Client: The target is a DUF192 domain-containing protein from Verrucomicrobiota.

Target sequence: MKHTPIPRLGQALGLTALLLAAGCEKEKPAMPPSAPSANPPANTENSQAQPRLKTLKLYLGAAELTVEIADDDHERQAGMMHRTTMPENEGMLFVFPYPHQTGFWMKNTTVPLSIAYIDPASRVIEIHDMHPGNTKPVESRSARVQYALEVNQGWFTKNGIMPGAVLATDRGSLAVSVRGH

Starting minibinder: EEPDMTIAQFAEWFREHGVEAFDRFSREELIRLARRLERAFERSRNLPIIAYEAYEEARRLIEERA

Folding the sequences together gives this model.
């Protein structure tokens, strides 16, 4: 199956209250809003890259890289959009609040990238190339993606990084280093 | 009059209600939803895949009901 579809109703998350009180009456779910988030100013289809984020040094195999940490919705949404370069041995680490299946788009992203999908144990589980101009998402096959690491395209191959590699920081695992940062 | 949903909130909504929720939508409502999701996709580097799955399902139903 191309994605991991969520089962019909049985998944009682945030909107269960909408459903439960009724019991007896048919209820049409609320229509999602028409507008994308209007809160953050930085990603309203503007032409500007986000400011440099806080960084962290990572170790992966024998390689080191310095990554910007994108760990809130706005930072993850913006990502590398409108950036014109990524220095060699730098990257962006996306930190998600929970493991899930995700997809990354190359919209407004002109730097050729590769992405590693990483599980909660800091293990690389998938590596994909991403090409500017490709508008389809590069989907994870796994639903256990806790982190994603974007680097210049070819960096993983150049450094001998394959699925199964474990990321480390000076403080140990990703979880220890980025929790609450 | 309805509050805006973030993509994360929409993903939770769809996860809870499942694909069956679309059975109660008209074709026109699905078209409006698909347009909303397209705009959200244009503004973000990444999305939970379930939001993309909801978009694909809405598009499929729009075609099926044409």
């Amino acid at each position: 199956m191309k994605h991991t579809p969520i089962p019909r109703l049985g998944q009682a998350l945030g909107l269960t209250a909408l459903l439960l009180a009724a019991g007896c009456e048919k209820e049409k779910p609320a229509m999602p809003p028409s507008a994308p988030s209007a809160n953050p100013p930085a990603n309203t289809e503007n032409s500007q890259a986000q400011p440099r984020l806080k960084t962290l040094k990572l170790y992966l195999g024998a390689a080191e890289l310095t990554v910007e940490i994108a760990d809130d919705d706005h930072e993850r949404q913006a990502g590398m959009m409108h950036r014109t370069t990524m220095p060699e041995n730098e990257g962006m680490l996306f930190v998600f609040p929970y493991p899930h299946q995700t997809g990354f788009w190359m919209k407004n992203t002109t730097v050729p990238l590769s992405i590693a999908y990483i599980d909660p144990a800091s293990r690389v589980i998938e590596i994909h190339d991403m090409h500017p101009g490709n508008t389809k998402p590069v989907e994870s096959r796994s639903a256990r993606v806790q982190y994603a690491l974007e680097v210049n395209q070819g960096w993983f191959t150049k450094n001998g990084i394959m699925p199964g590699a474990v990321l480390a920081t000076d403080r140990g695992s990703l979880a220890v280093s980025v929790r609450g940062h | 009059e309805e509050p805006d949903m973030t993509i994360a909130q929409f993903a939770e909504w769809f996860r809870e209600h499942g694909v069956e929720a679309f059975d109660r939508f008209s074709r026109e409502e699905l078209i409006r939803l698909a347009r909303r999701l397209e705009r959200a996709f244009e503004r973000s580097r990444n999305l939970p895949i379930i939001a993309y799955e909801a978009y694909e399902e809405a598009r499929r139903l729009i075609e099926e009901r044409a």

Consultant: Every structure and every effect on binding described here is a computational prediction, not a measurement.

Client: What does R36L do in the binder's third helix?

Consultant: It scores about level with the start, which stays the best design so far. Arg36 hydrogen-bonds to the backbone of target Pro32, which a leucine side chain cannot do. The pose shifts, and binder Glu29 loses its salt bridge to target Lys28 while binder Ile49 gains contact with target Gly103, perhaps in compensation.

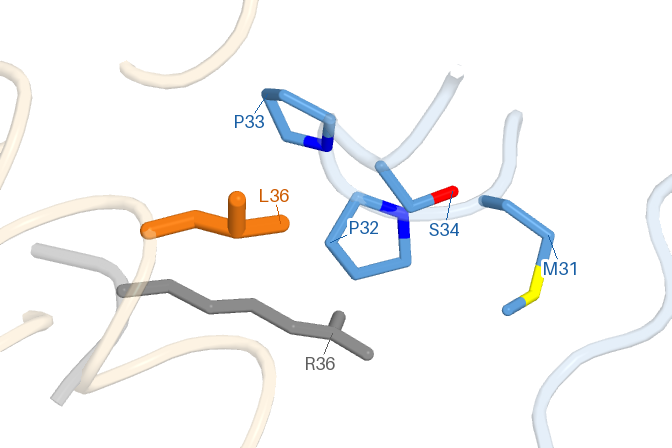
R36L beside target Met31 to Ser34, with the old side chain gray, the new one orange and target residues blue. Here and below, any dashes link polar atoms that lie close in one sampled model; some don't hold up in repeat predictions, and the text doesn't count them.

Client: And E12D with F25L?

Consultant: This variant is superior by the score and becomes the best design so far. In the first helix, Asp12 grazes target Tyr98, where Glu12 has no lasting contact. Loop residue 25 trades target Lys28 and Pro29 for Ala30, keeping Met31. The pose also moves, and neither change can be credited alone.

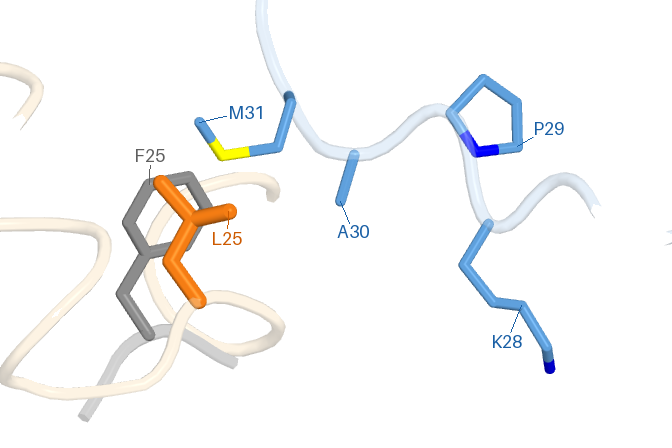
F25L beside target Lys28, Pro29, Ala30 and Met31.

Client: What about S44M, in the loop before the binder's strand?

Consultant: It scores far below the best design so far and is dropped. Ser44 rests against target Gln77, whereas with methionine the binder cannot be reliably placed. The longer side chain probably lacks room there.

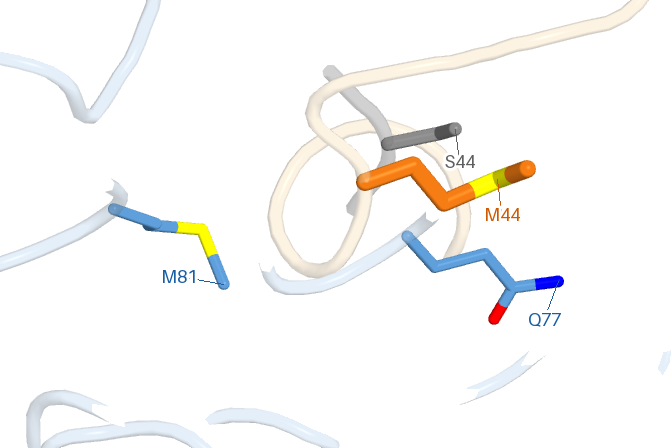
S44M near target Gln77 and Met81.

Client: How does N46R fare, in the strand itself?

Consultant: By the score it is far inferior, with no dependable pose, so Asn46 stays. That asparagine hydrogen-bonds to the backbone of target Arg76 and lies against target Phe96 and Phe104. A long, charged arginine likely fits poorly beside those rings.

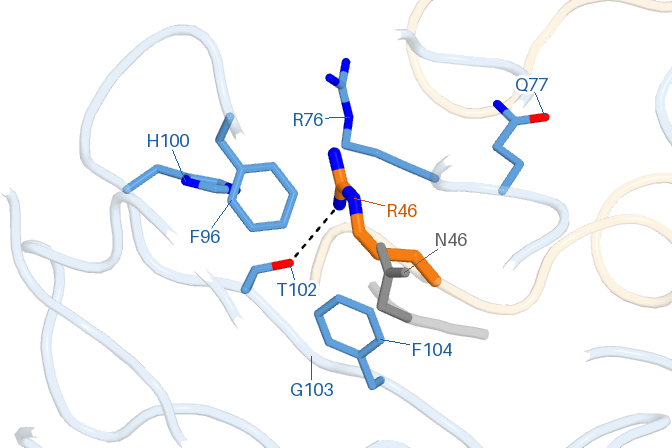
N46R among target Arg76, Phe96, Thr102 and Phe104.

Client: What happens with R24V in the second helix?

Consultant: The score is essentially unchanged, and Arg24 is kept. The arginine only brushes target Ala30, while valine sits against target Pro29. In the shifted pose, binder Trp13 and Arg36 gain hydrogen bonds to the target backbone, so added contacts need not mean a higher score.

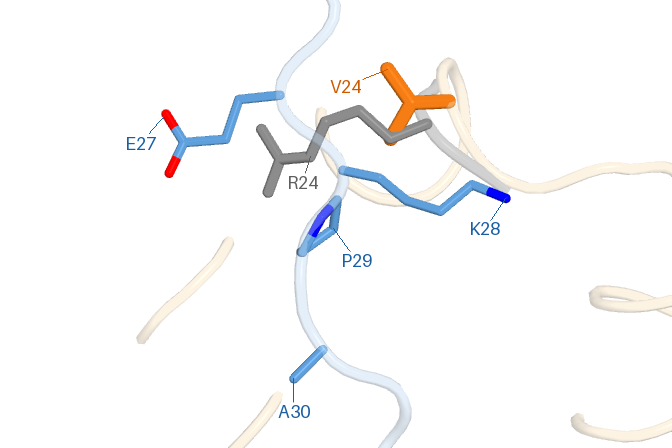
R24V alongside target Glu27 to Ala30.

Client: Suppose R45I, N46L and L47Q come together?

Consultant: The variant scores far below the best design so far and is set aside, its placement uncertain. Binder Arg45 normally forms a salt bridge with target Glu150 and hydrogen-bonds to target Thr109, neither possible for an isoleucine side chain. Leucine removes the amide of binder Asn46, and glutamine puts a polar group where binder Leu47 meets target Trp105. Any of these could be responsible.

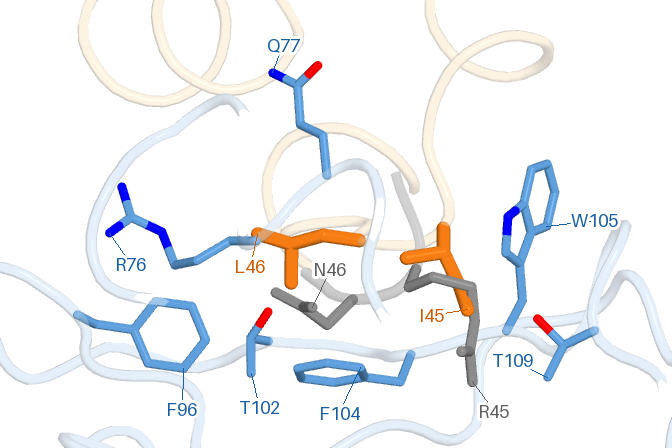
R45I and N46L with target Arg76, Gln77, Phe96, Phe104, Trp105 and Thr109.

Client: And I7V, in the first helix?

Consultant: It scores above the best design so far and takes its place. Neither side chain holds a steady target contact, so the effect seems indirect. The pose shifts, bringing binder Thr6 onto target Asp73 and Gln77, and binder Trp13 onto target Pro29. Some contacts go, including the bond from binder Asn46 to target Arg76.

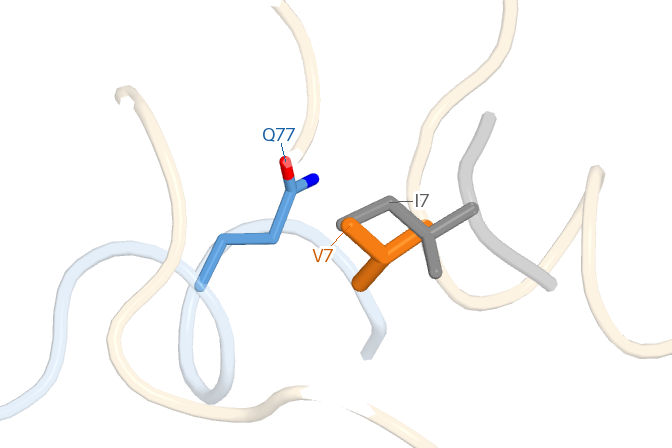
I7V with target Gln77.

Client: What does D4E do in the opening loop?

Consultant: It scores about the same and is not carried forward. Asp4 skims target Pro33, Ser34 and Ala35, and Glu4 skims only Ala35. Keeping the charge at such a marginal contact plausibly alters little.

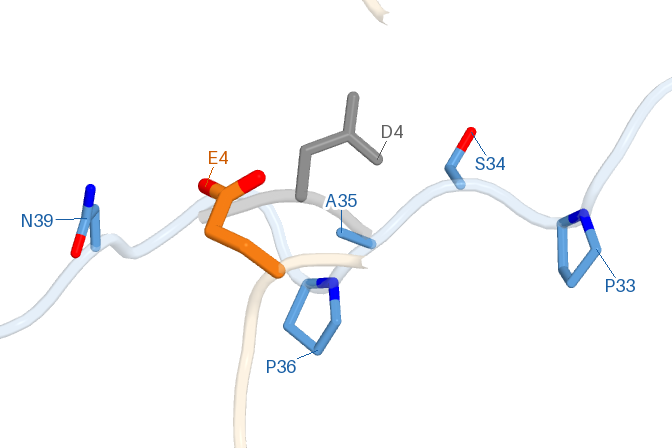
D4E near target Pro33, Ser34 and Ala35.

Client: How about W13H, E29P and I49V?

Consultant: Together they are far inferior by the score, yield no trustworthy pose and are discarded. Histidine offers less surface than Trp13, which covers target Pro29, Met31, Pro32 and Pro33. Proline may disturb the third helix, where Glu29 touches target Met31. In the fourth helix, valine shortens Ile49, which lies against target Gln101, Thr102 and Glu139. Their separate effects are unknown.

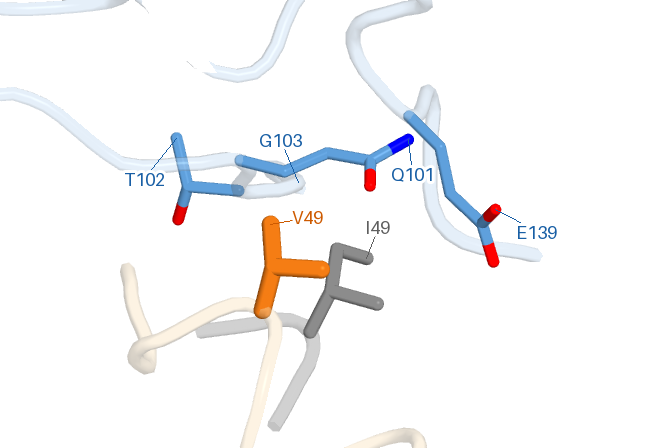
I49V, laid onto the earlier design's pose, with target Gln101, Thr102 and Glu139.

Client: What about E1F, at the binder's N-terminus?

Consultant: This scores far below the best design so far and is not kept. Glu1 only grazes target Pro41, yet the phenylalanine variant has no reliable placement. The contacts do not explain so large a drop.

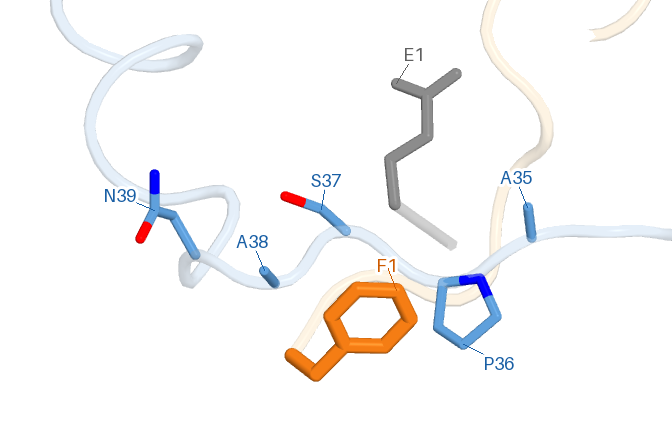
E1F, laid onto the earlier design's pose, near target Ala35 to Asn39.

Client: And W13S with R24N?

Consultant: The pair is far inferior by the score, with no credible pose, so both are dropped. Serine removes the ring covering the target's proline-rich loop, and asparagine cannot keep Arg24's salt bridge to target Glu27. Both variants that replace binder Trp13 fall sharply, suggesting the ring matters, though neither isolates it.

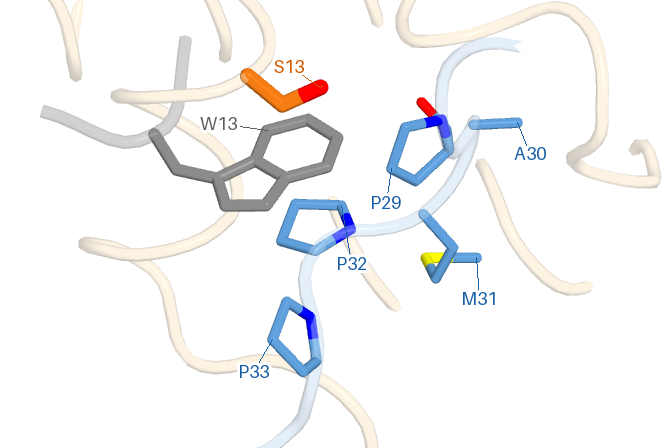
W13S, laid onto the earlier design's pose, beside target Pro29 to Pro33.

Client: What does A8Q do in the first helix?

Consultant: It scores far above the best design so far and is carried forward. Ala8 scarcely reaches target Asp73, whereas Gln8 lies against target Asp73 and Pro97 and hydrogen-bonds to target Tyr98. Its length and amide tip probably suit this partly polar patch. Binder Val7 also gains a backbone hydrogen bond to target Gln77, although binder Arg15 loses its bond to target Tyr98.

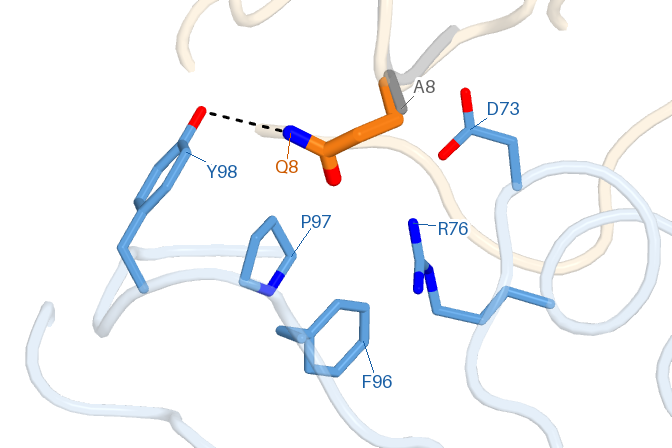
A8Q with target Asp73, Pro97 and Tyr98.

Client: How do E1M, F22V and Y52L fare together?

Consultant: They are superior by the score, and all join the best design so far. Residue 1 has no steady target contact before or after. Residue 22, in the second helix, loses a faint touch on target Ala30, and residue 52, in the fourth, gains one on target Glu139. Binder Arg24 leaves target Glu27 for Pro29 and Ala30. That rearrangement may help, but the contacts single out no change.

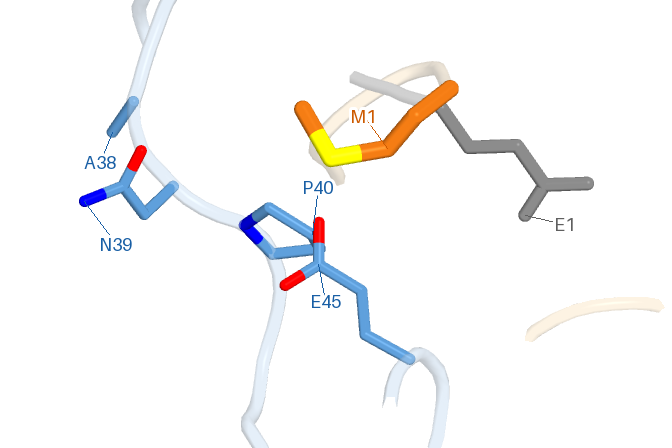
E1M with target Ala38, Asn39, Pro40 and Glu45.

Client: What about M5W, H17W and E42D?

Consultant: The variant scores roughly level and is not adopted. The tryptophans keep their predecessors' partners: target Pro32 and Pro33 for loop residue 5, and target Pro29 for first-helix residue 17. In the third helix, Asp42 preserves the salt bridge to target Lys107. Binder Trp13 and Phe14 lose some proline contact, possibly offsetting any benefit from larger rings.

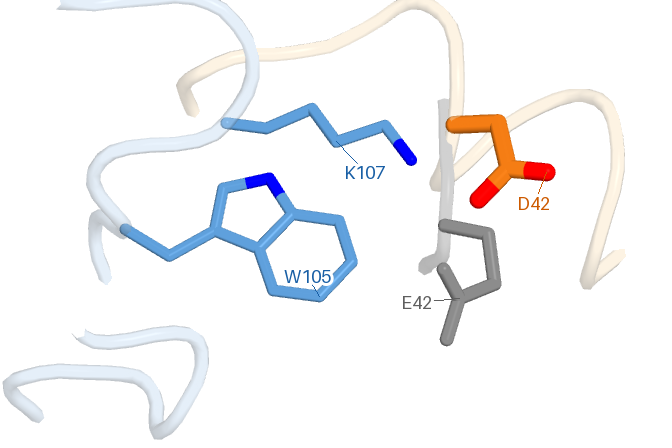
E42D near target Trp105 and Lys107.

Client: And A11S, in the first helix?

Consultant: By the score it makes no real difference, so Ala11 stays. Serine's hydroxyl turns a glancing contact with target Tyr98 into a hydrogen bond, which may only repay the cost of shedding water.

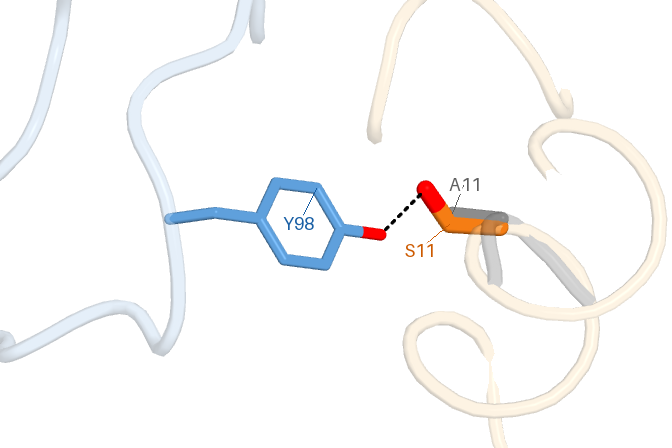
A11S beside target Tyr98.

Client: Which design ranks highest overall?

Consultant: The one carrying E1M, I7V, A8Q, E12D, F22V, F25L and Y52L. It scores far above the start, and its interface is predicted with confidence.

Its sequence: MEPDMTVQQFADWFREHGVEAVDRLSREELIRLARRLERAFERSRNLPIIALEAYEEARRLIEERA

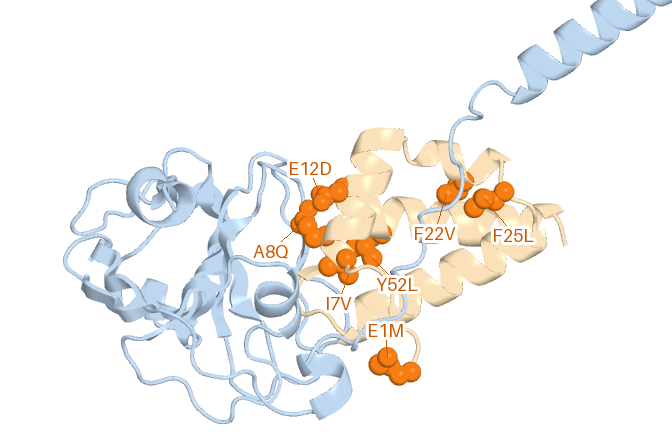
The whole final complex, with the target pale blue, the binder pale orange and side chains that differ from the start as orange spheres.

Client: What does this target want from a binder?

Consultant: The predictions favor nonpolar and aromatic cover for the target's loop from Pro29 to Pro33, supplied by binder Met5, Phe10, Trp13, Phe14, Leu25 and Leu33. Around target Asp73 and Tyr98 they favor hydrogen-bonding side chains, most clearly binder Gln8, alongside Thr6 and Asp12, with valine preferred to isoleucine at position 7.

They also favor keeping binder residues 44 to 49, a stretch that pairs backbone to backbone with target Gln101, Gly103 and Trp105. On the binder, that means a small Ser44, a positive Arg45 facing target Glu150, a compact polar Asn46, and nonpolar Leu47 and Ile49. The evidence for positions 13, 45, 47 and 49 rests on contacts and combined changes.

The predictions argue against methionine at binder position 44, arginine at 46 and phenylalanine at 1, and against combinations that shrink Trp13 or rewrite residues 45 to 47. An extra hydrogen bond or a larger ring does not by itself ensure stronger predicted binding.